# Fitting a nanobody to a DUF2129 protein

A tyrosine sits on a strand of our target, a DUF2129 domain-containing protein from Thermoplasmata, where two tryptophans, a tyrosine and an aspartate of the starting nanobody gather around it. Nearby lie more strands and two helices.

Target: MVVKEIVGRHRYILFYTNEMGKNEIVRRIKKYGDSIKLAFYNGKYGIVKIPHKEKEQVIGFLRNVGIETIKTSGTIKKLKKLISSSLQA

Starting nanobody: QVQLQESGGGLVQPGGSLRLSCAASGSLSSSNLVGWYRQVPGKERELVATILSDGGTRFADSARGRFTISRGNAKNTVYLQMNNLKPEDTAVYYCWSLRIGSGLYDTWGQGTQVTVSS

Predicted starting complex, target first:
Amino acid sequence: MVVKEIVGRHRYILFYTNEMGKNEIVRRIKKYGDSIKLAFYNGKYGIVKIPHKEKEQVIGFLRNVGIETIKTSGTIKKLKKLISSSLQA
Amino acid sequence: QVQLQESGGGLVQPGGSLRLSCAASGSLSSSNLVGWYRQVPGKERELVATILSDGGTRFADSARGRFTISRGNAKNTVYLQMNNLKPEDTAVYYCWSLRIGSGLYDTWGQGTQVTVSS
């Protein structure tokens, strides 16, 4: 079965840094190419949007450039909820 | 939330080896990520290695092939074995863990100095 959503599907990756600047994060993710989009960053936690098919490759790439990944999700809302709950704790 | 304490740092000659230990005040088996960062003064802390709750390991390029990360027999310990050390490995090494619950709960150790010098 070919699911049309698979071709256009995206995933969101929650990542962690120890206060890396936003411009530095953008510089590092651009080394991968154009398919990583920074969707959220608060100075500690961030979220990138990526094509579903590239999930494992992007996770490996981010680690290689010093950005640790925590969790993936089909929705950005789920990851943003984790971040906001951490700030309230 | 567990408290982390590093040990095993020191002075070593280039090409030498060190084993860092991270002892937790409780079990690390519920932590989704446990790992090591390092920091040279005036620079950002950089990721070195991570061990996942499923036992999978991840390494930054600077560590790949020279370092290994493992859990101890007791579930409160993680080790970083560093081989073929180079002067550029000189840094304070920090143990770090993260648990995913209702939110994100990270913690850091105090750090242990590693100095690679002839």
């Amino acid at each position: 079965m070919v699911v049309k959503e698979i071709v256009g599907r995206h995933r969101y990756i929650l990542f962690y840094t120890n206060e890396m600047g936003k411009n530095e994060i953008v510089r590092r993710i651009k080394k991968y190419g154009d398919s990583i989009k920074l969707a959220f960053y608060n100075g500690k936690y961030g979220i990138v949007k990526i094509p579903h098919k590239e999930k494992e490759q992007v996770i490996g790439f981010l680690r290689n450039v010093g950005i640790e990944t925590i969790k993936t999700s089909g929705t950005i809302k789920k990851l943003k909820k984790l971040i906001s709950s951490s700030l309230q704790a | 939330q567990v408290q982390l304490q590093e040990s095993g740092g020191g002075l070593v000659q280039p090409g030498g080896s060190l084993r860092l230990s991270c002892a937790a005040s409780g079990s690390l088996s519920s932590s989704n990520l446990v790992g090591w960062y390092r920091q040279v003064p005036g620079k950002e802390r950089e990721l070195v290695a991570t061990i996942l709750s499923d036992g999978g390991t991840r390494f930054a390029d600077s560590a790949r092939g020279r370092f290994t990360i493992s859990r101890g027999n007791a579930k409160n310990t993680v080790y970083l074995q560093m081989n073929n050390l180079k002067p550029e490995d000189t840094a304070v090494y920090y143990c770090w863990s993260l648990r995913i619950g209702s939110g994100l709960y990270d913690t850091w150790g105090q750090g242990t100095q590693v100095t690679v010098s002839s």

All structures and binding changes here are computed, with no measurement to confirm them. Numbering is sequential along each chain, rather than by an antibody scheme. Each step mutates the best design so far and is compared with it; mutations carry forward only where noted.

## Step 1

Problem: What does R58S+L98G+S102Y do to the interaction? Arg58 salt-bridges the target's Glu68 and hydrogen-bonds its Thr69, Leu98 rests against its Tyr45 and Ile70, and Ser102 grazes a helix.

Solution: It loosens it sharply, the prediction says, leaving no reliable pose. Losing both a salt bridge and hydrophobic packing may be responsible.

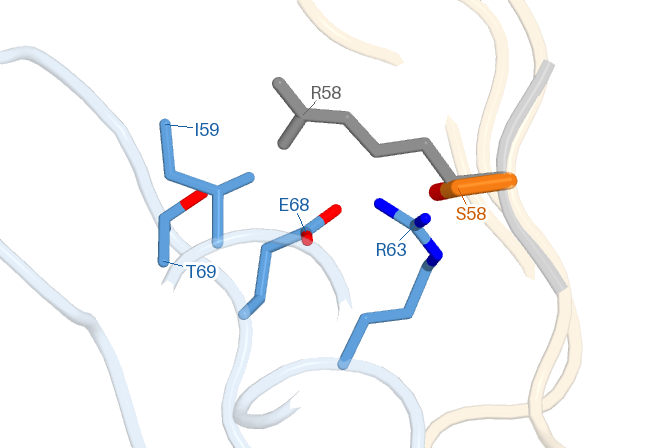
R58S laid onto the earlier pose near the target's Arg63, Glu68 and Thr69, with the old side chain gray, the new orange and target residues blue. Only one of the repeated predictions is pictured each time, with dashes for its possible hydrogen bonds; a bond that most other predictions lack is treated as absent in the text.

## Step 2

Problem: Say we engineer in G101L+S102G, where both CDR3 residues only brush the target's Leu82 region. Gain, loss or no real change?

Solution: No real predicted change. Gly102's backbone hydrogen-bonds the target's Ser85, while Leu101 finds no lasting partner. Neither side chain seems to matter much.

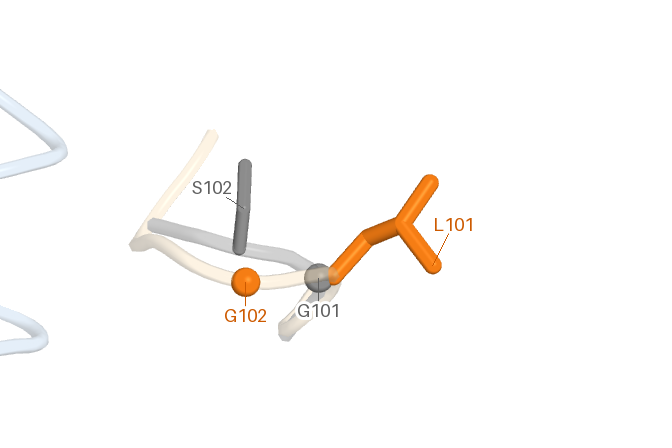
Close-up of G101L+S102G, with no target residue near enough to draw.

## Step 3

Problem: Should we worry about L52K+T57D+S102R? Leu52 and Thr57 in CDR2 make no lasting contact, and Ser102 skims the target's Leu82 and Ser85.

Solution: No, predicted binding improves, and all three carry forward. The new residues touch no more than the old, so contacts don't explain the gain.

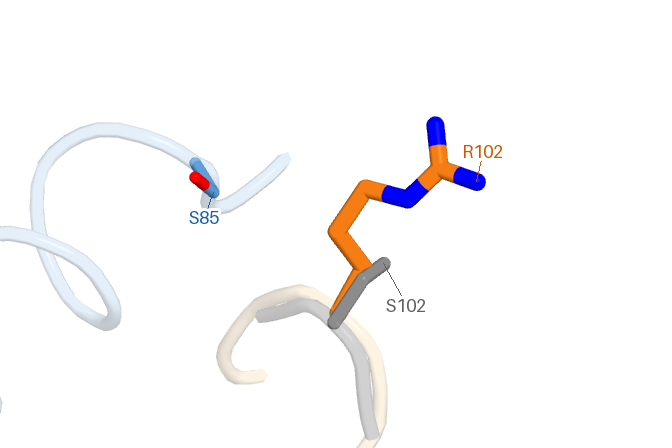
S102R beside the target's Ser85.

## Step 4

Problem: True or false: T50M+G103H+D106L weakens binding. Thr50 hydrogen-bonds the target's Arg63 and Glu68, Gly103 skims a helix, and Asp106 bonds to the target's Tyr16 and Lys44.

Solution: True, predicted binding falls steeply, with no dependable pose. Methionine and leucine cannot reproduce those polar bonds, a plausible cause.

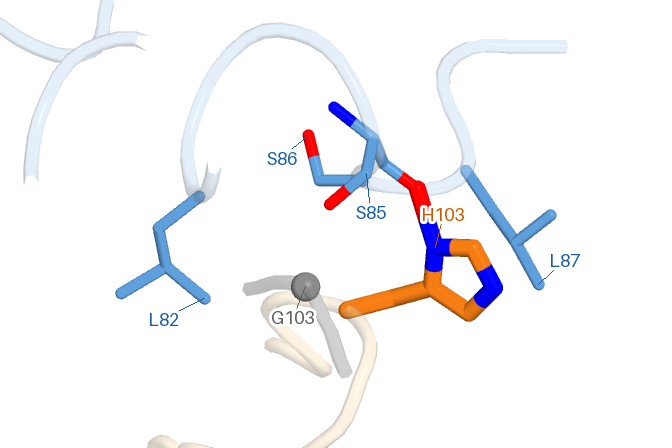
G103H near the target's Leu82, Ser85 and Ser86.

## Step 5

Problem: What does R58V+F59V+D106S do? Arg58 now just leans on the target's Arg63, which Phe59 grazes; Asp106 hydrogen-bonds the target's Tyr16 and salt-bridges its Lys44.

Solution: It loosens the modelled interaction. Val58 still meets Arg63 and Val59 loses touch. Ser106, short and uncharged, gives up both bonds, probably the main cost.

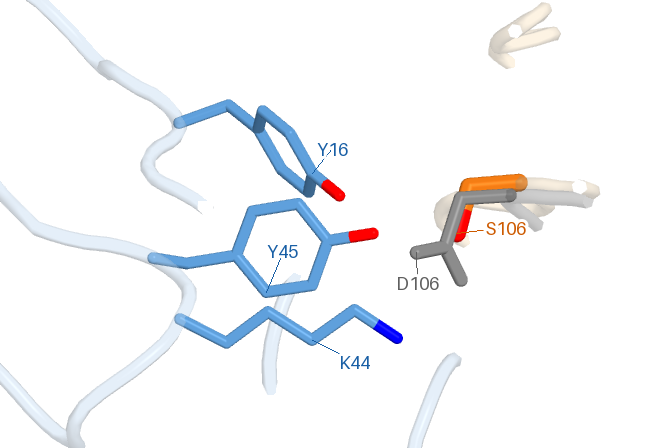
D106S with the target's Tyr16, Lys44 and Tyr45.

## Step 6

Problem: Say we introduce G56D+F59A. Gly56 has no regular partner, and Phe59 brushes the target's Arg63. Gain, loss or neither?

Solution: A predicted gain, and both are kept. Asp56 forms a salt bridge and a backbone hydrogen bond with Arg63, and Lys52 now bonds to the target's Thr69. Charge pairing likely helps, though Ala59, grazing the target's Asn64, may contribute.

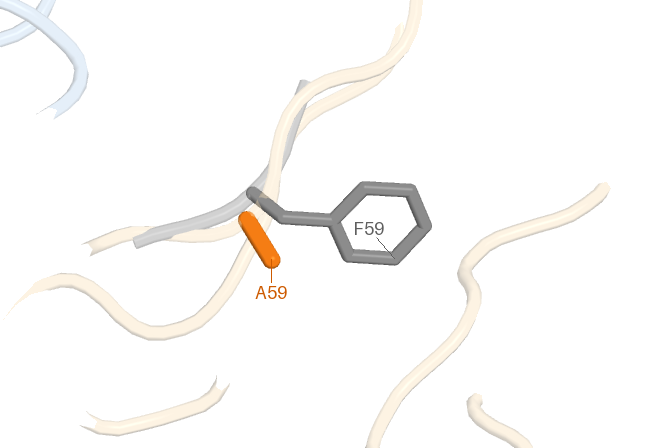
Close-up of F59A, with no target residue within drawing range.

## Step 7

Problem: Might N32A+L98Y wreck binding? Asn32 in CDR1 has no stable contact; Leu98 lies against the target's Tyr45 and Ile70.

Solution: Yes, binding is predicted to worsen greatly, and no trustworthy pose emerges. Tyrosine may fit poorly in leucine's space.

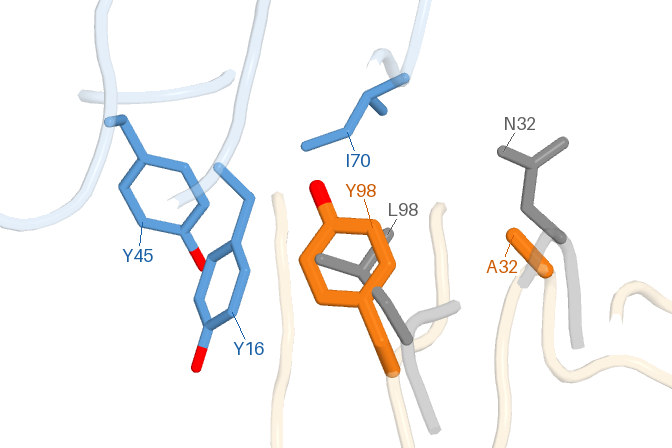
N32A+L98Y with the target's Tyr16, Tyr45 and Ile70.

## Step 8

Problem: True or false: L98I+L104E binds less well. Leu98 touches the target's Tyr45 and Ile70; Leu104 nestles among those and the target's Leu14, Leu82 and Ile83.

Solution: True, by a wide predicted margin, with no convincing pose. Burying a charge in that greasy pocket is probably costly, though isoleucine's different branching could also matter.

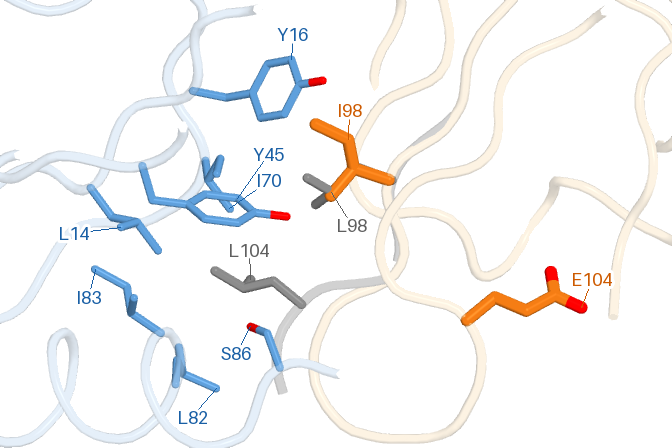
L98I+L104E laid onto the earlier pose, among the target's Leu14, Tyr45, Ile70 and Leu82.

## Step 9

Problem: What does N32Y+R58Y do? Asn32 is unengaged, while Arg58 lies along the target's Gly60 and Arg63 and hydrogen-bonds its Asn64.

Solution: It greatly loosens the predicted interaction. Tyr32 stays unengaged and Tyr58 bonds to Arg63 and Asn64, but Leu33 leaves the target's Ile70 and Lys52 releases its Thr69. A local fit may be displacing other contacts.

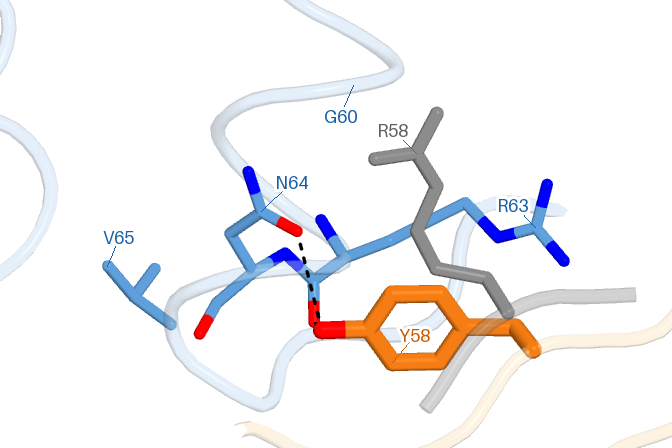
R58Y against the target's Gly60, Arg63 and Asn64.

## Step 10

Problem: Say we make D56L+Y105I. Asp56 pairs with the target's Arg63; Tyr105 in CDR3 has no settled contact. Gain, loss or no real change?

Solution: A computed loss. Neither new residue engages, and Lys52 again releases the target's Thr69. Together with step 6, this suggests the acid at 56 is useful.

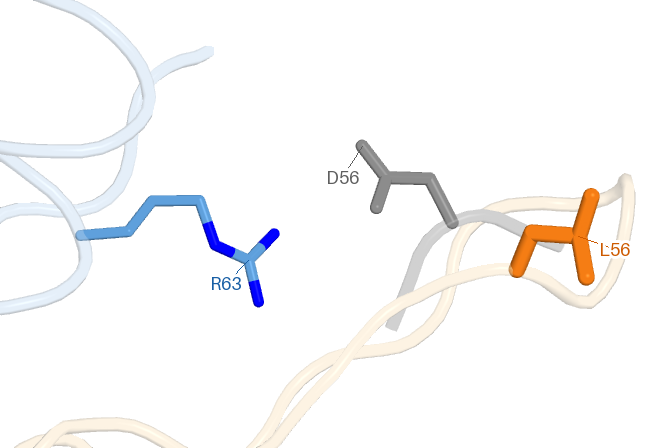
D56L near the target's Arg63.

## Step 11

Problem: Is L33S+Y105S cause for concern? Leu33 in CDR1 presses on the target's Glu68 and Ile70, and Tyr105 remains unpartnered.

Solution: No, it should enhance binding, by prediction, and both carry forward. Ser33 hydrogen-bonds Glu68, Lys52 gains a salt bridge to it, and Ser105 grazes the target's Tyr45. A small hydroxyl plausibly suits that carboxylate better than leucine, though neither mutation is tried alone.

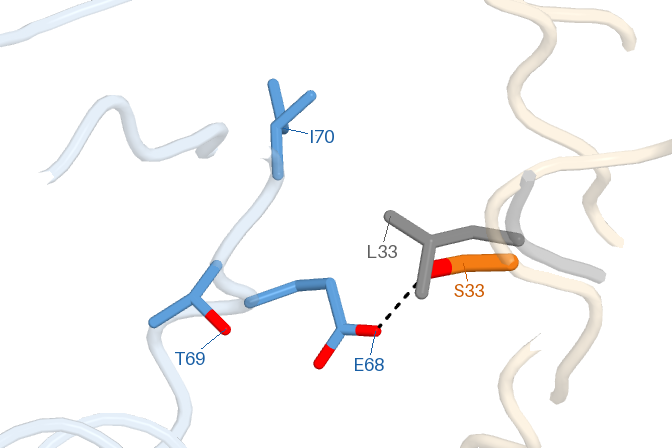
L33S with the target's Glu68, Thr69 and Ile70.

## Step 12

Problem: True or false: A59Y+G103L reduces binding. Ala59 lightly touches the target's Asn64, and Gly103 its Leu82, Ser85 and Ser86.

Solution: True, modelled binding declines. Leu103 reaches the target's Ser85 and Ala89 and Tyr59 adds little, while the nanobody's Thr50, Lys52 and Asp61 each lose a hydrogen bond. The extra bulk may nudge the nanobody out of position.

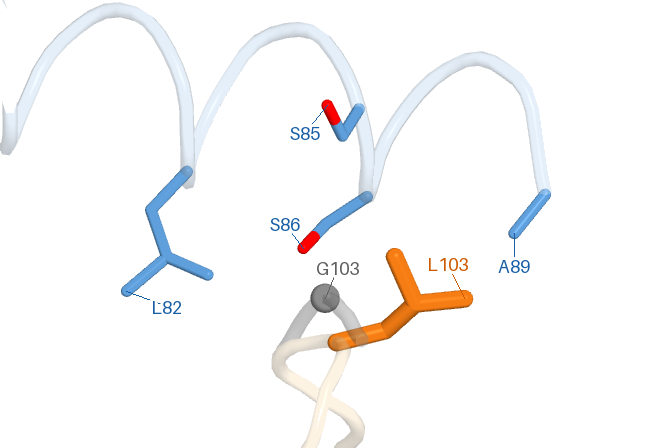
G103L beside the target's Leu82, Ser85, Ser86 and Ala89.

## Step 13

Problem: What does K52E+W96H do? Lys52 bonds to the target's Glu68 and Thr69; Trp96 hydrogen-bonds its Tyr16 and covers its Glu68.

Solution: It loosens the predicted interaction severely. Glu52 holds Thr69 and His96 bonds to Tyr16 and Glu68, but the salt bridges from nanobody positions 52 and 56 vanish. An acid facing Glu68 is a likely liability, and histidine offers less packing surface.

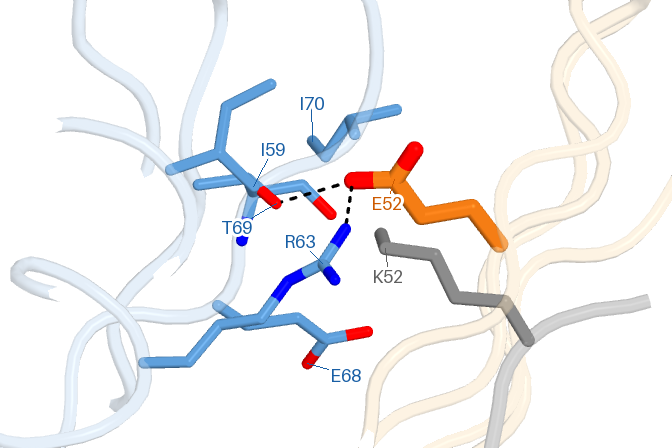
K52E near the target's Arg63, Glu68 and Thr69.

## Step 14

Problem: Say we try T50A+A59P+L98Q. Thr50 bridges the target's Arg63 and Glu68, Ala59 brushes its Asn64, and Leu98 now contacts its Tyr16 and Ile70. Gain, loss or neither?

Solution: A large predicted loss. Ala50 keeps only a backbone bond, Gln98 retains only Ile70, and Pro59 hardly engages. Lys52's salt bridge also goes, suggesting the missing hydroxyl helped organize that network.

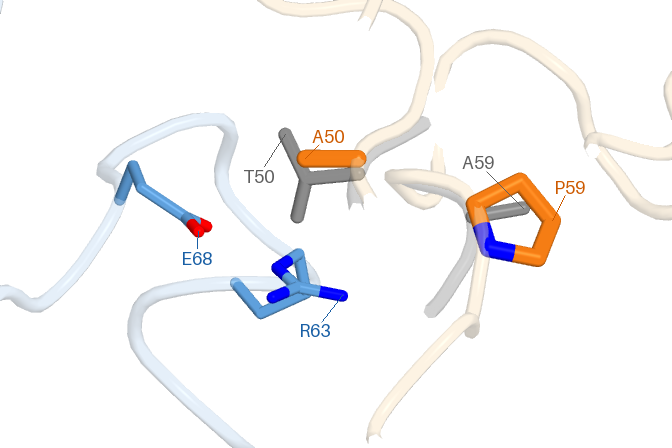
T50A+A59P with the target's Arg63 and Glu68.

## Step 15

Problem: Should K52Y+L98Y worry us? Lys52 links the target's Glu68 and Thr69, and Leu98 spans its Tyr16 and Ile70.

Solution: Yes, expected binding drops heavily. Tyr52 rests on the target's Arg63 and Glu68 without lysine's bonds, and Tyr98 loses Tyr16. Rings seem poor substitutes here, despite a new salt bridge from the nanobody's Asp54 to Arg63.

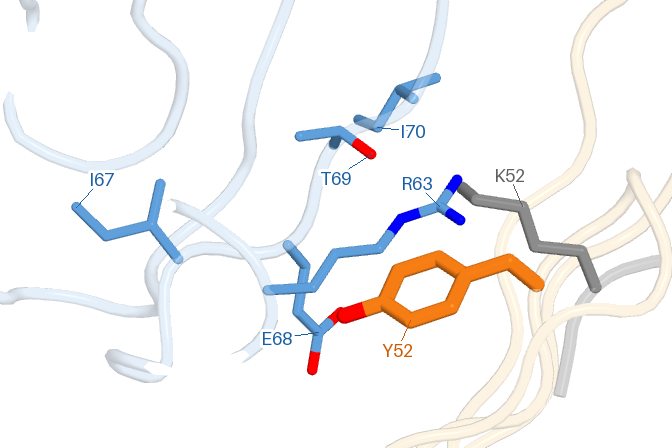
K52Y among the target's Arg63, Glu68 and Thr69.

## Step 16

Problem: True or false: I51N+G101R lowers binding. Ile51 only grazes the target's Arg63, and Gly101 its Leu82.

Solution: True, the prediction is weaker. Neither replacement holds a contact, and the nanobody's Arg64 and Ile100 let go of the target's Asn64 and Ile70, respectively. The effect may be indirect, through loop shape.

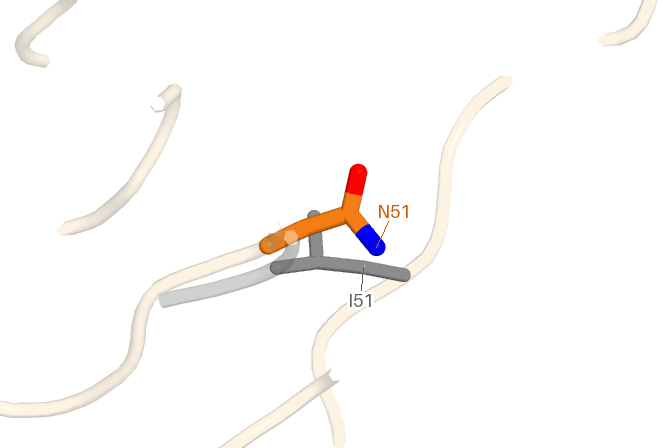
Close-up of I51N, with no target residue close enough to show.

## Step 17

Problem: What does T50I+G103T do? Thr50 hydrogen-bonds the target's Arg63 and Glu68, while Gly103 skims the helix around its Ser85.

Solution: It loosens the computed interaction considerably. Thr103 meets Ser85, and Ile50 touches Glu68 but makes no hydrogen bonds. As with methionine and alanine, the absent hydroxyl is a likely culprit.

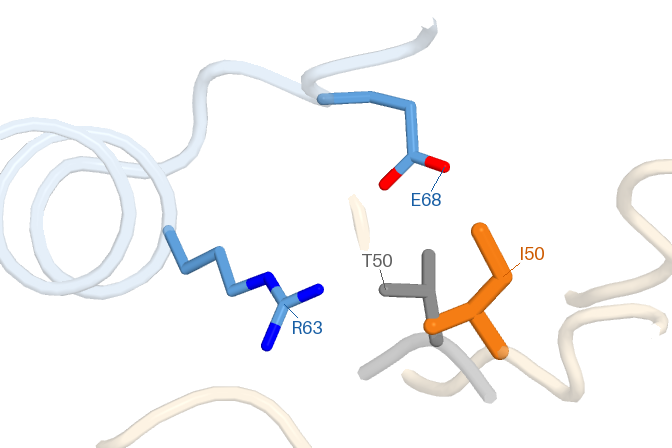
T50I facing the target's Arg63 and Glu68.

## What this target wants

The overall best design comes from step 11 and carries L33S+L52K+G56D+T57D+F59A+S102R+Y105S. It is predicted to bind far better than the start, with a confidently modelled interface.

Final nanobody: QVQLQESGGGLVQPGGSLRLSCAASGSLSSSNSVGWYRQVPGKERELVATIKSDGDDRAADSARGRFTISRGNAKNTVYLQMNNLKPEDTAVYYCWSLRIGRGLSDTWGQGTQVTVSS

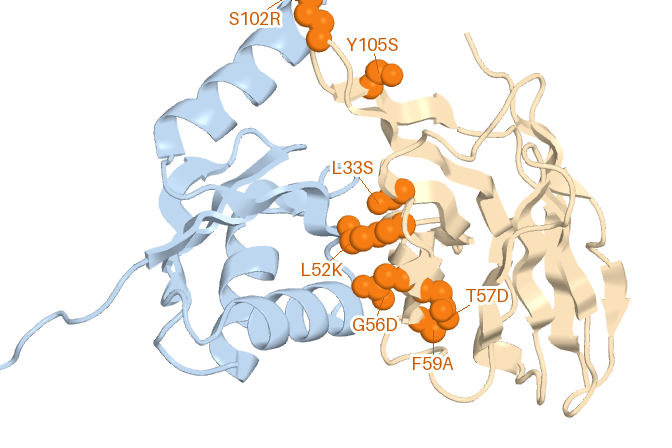
The final complex, target pale blue and nanobody pale orange, with side chains changed from the start as orange spheres.

The predictions favor a polar network around the target's Arg63 and Glu68: small hydroxyls at nanobody positions 33 and 50, lysine at 52 and an acid at 56, with Arg58 reaching the target's Asn64.

They also favor nonpolar packing by the nanobody's Leu98, Ile100 and Leu104 across the patch formed by the target's Tyr45, Ile70 and Leu82. Around the target's Tyr16, they favor keeping Trp96 and Asp106, which also pairs with the target's Lys44.

Designs fare worse in the predictions when they strip these polar groups, put a charge at 104, replace Leu98 or enlarge Gly103. Since every mutation comes with others, these are preferences inferred from combinations.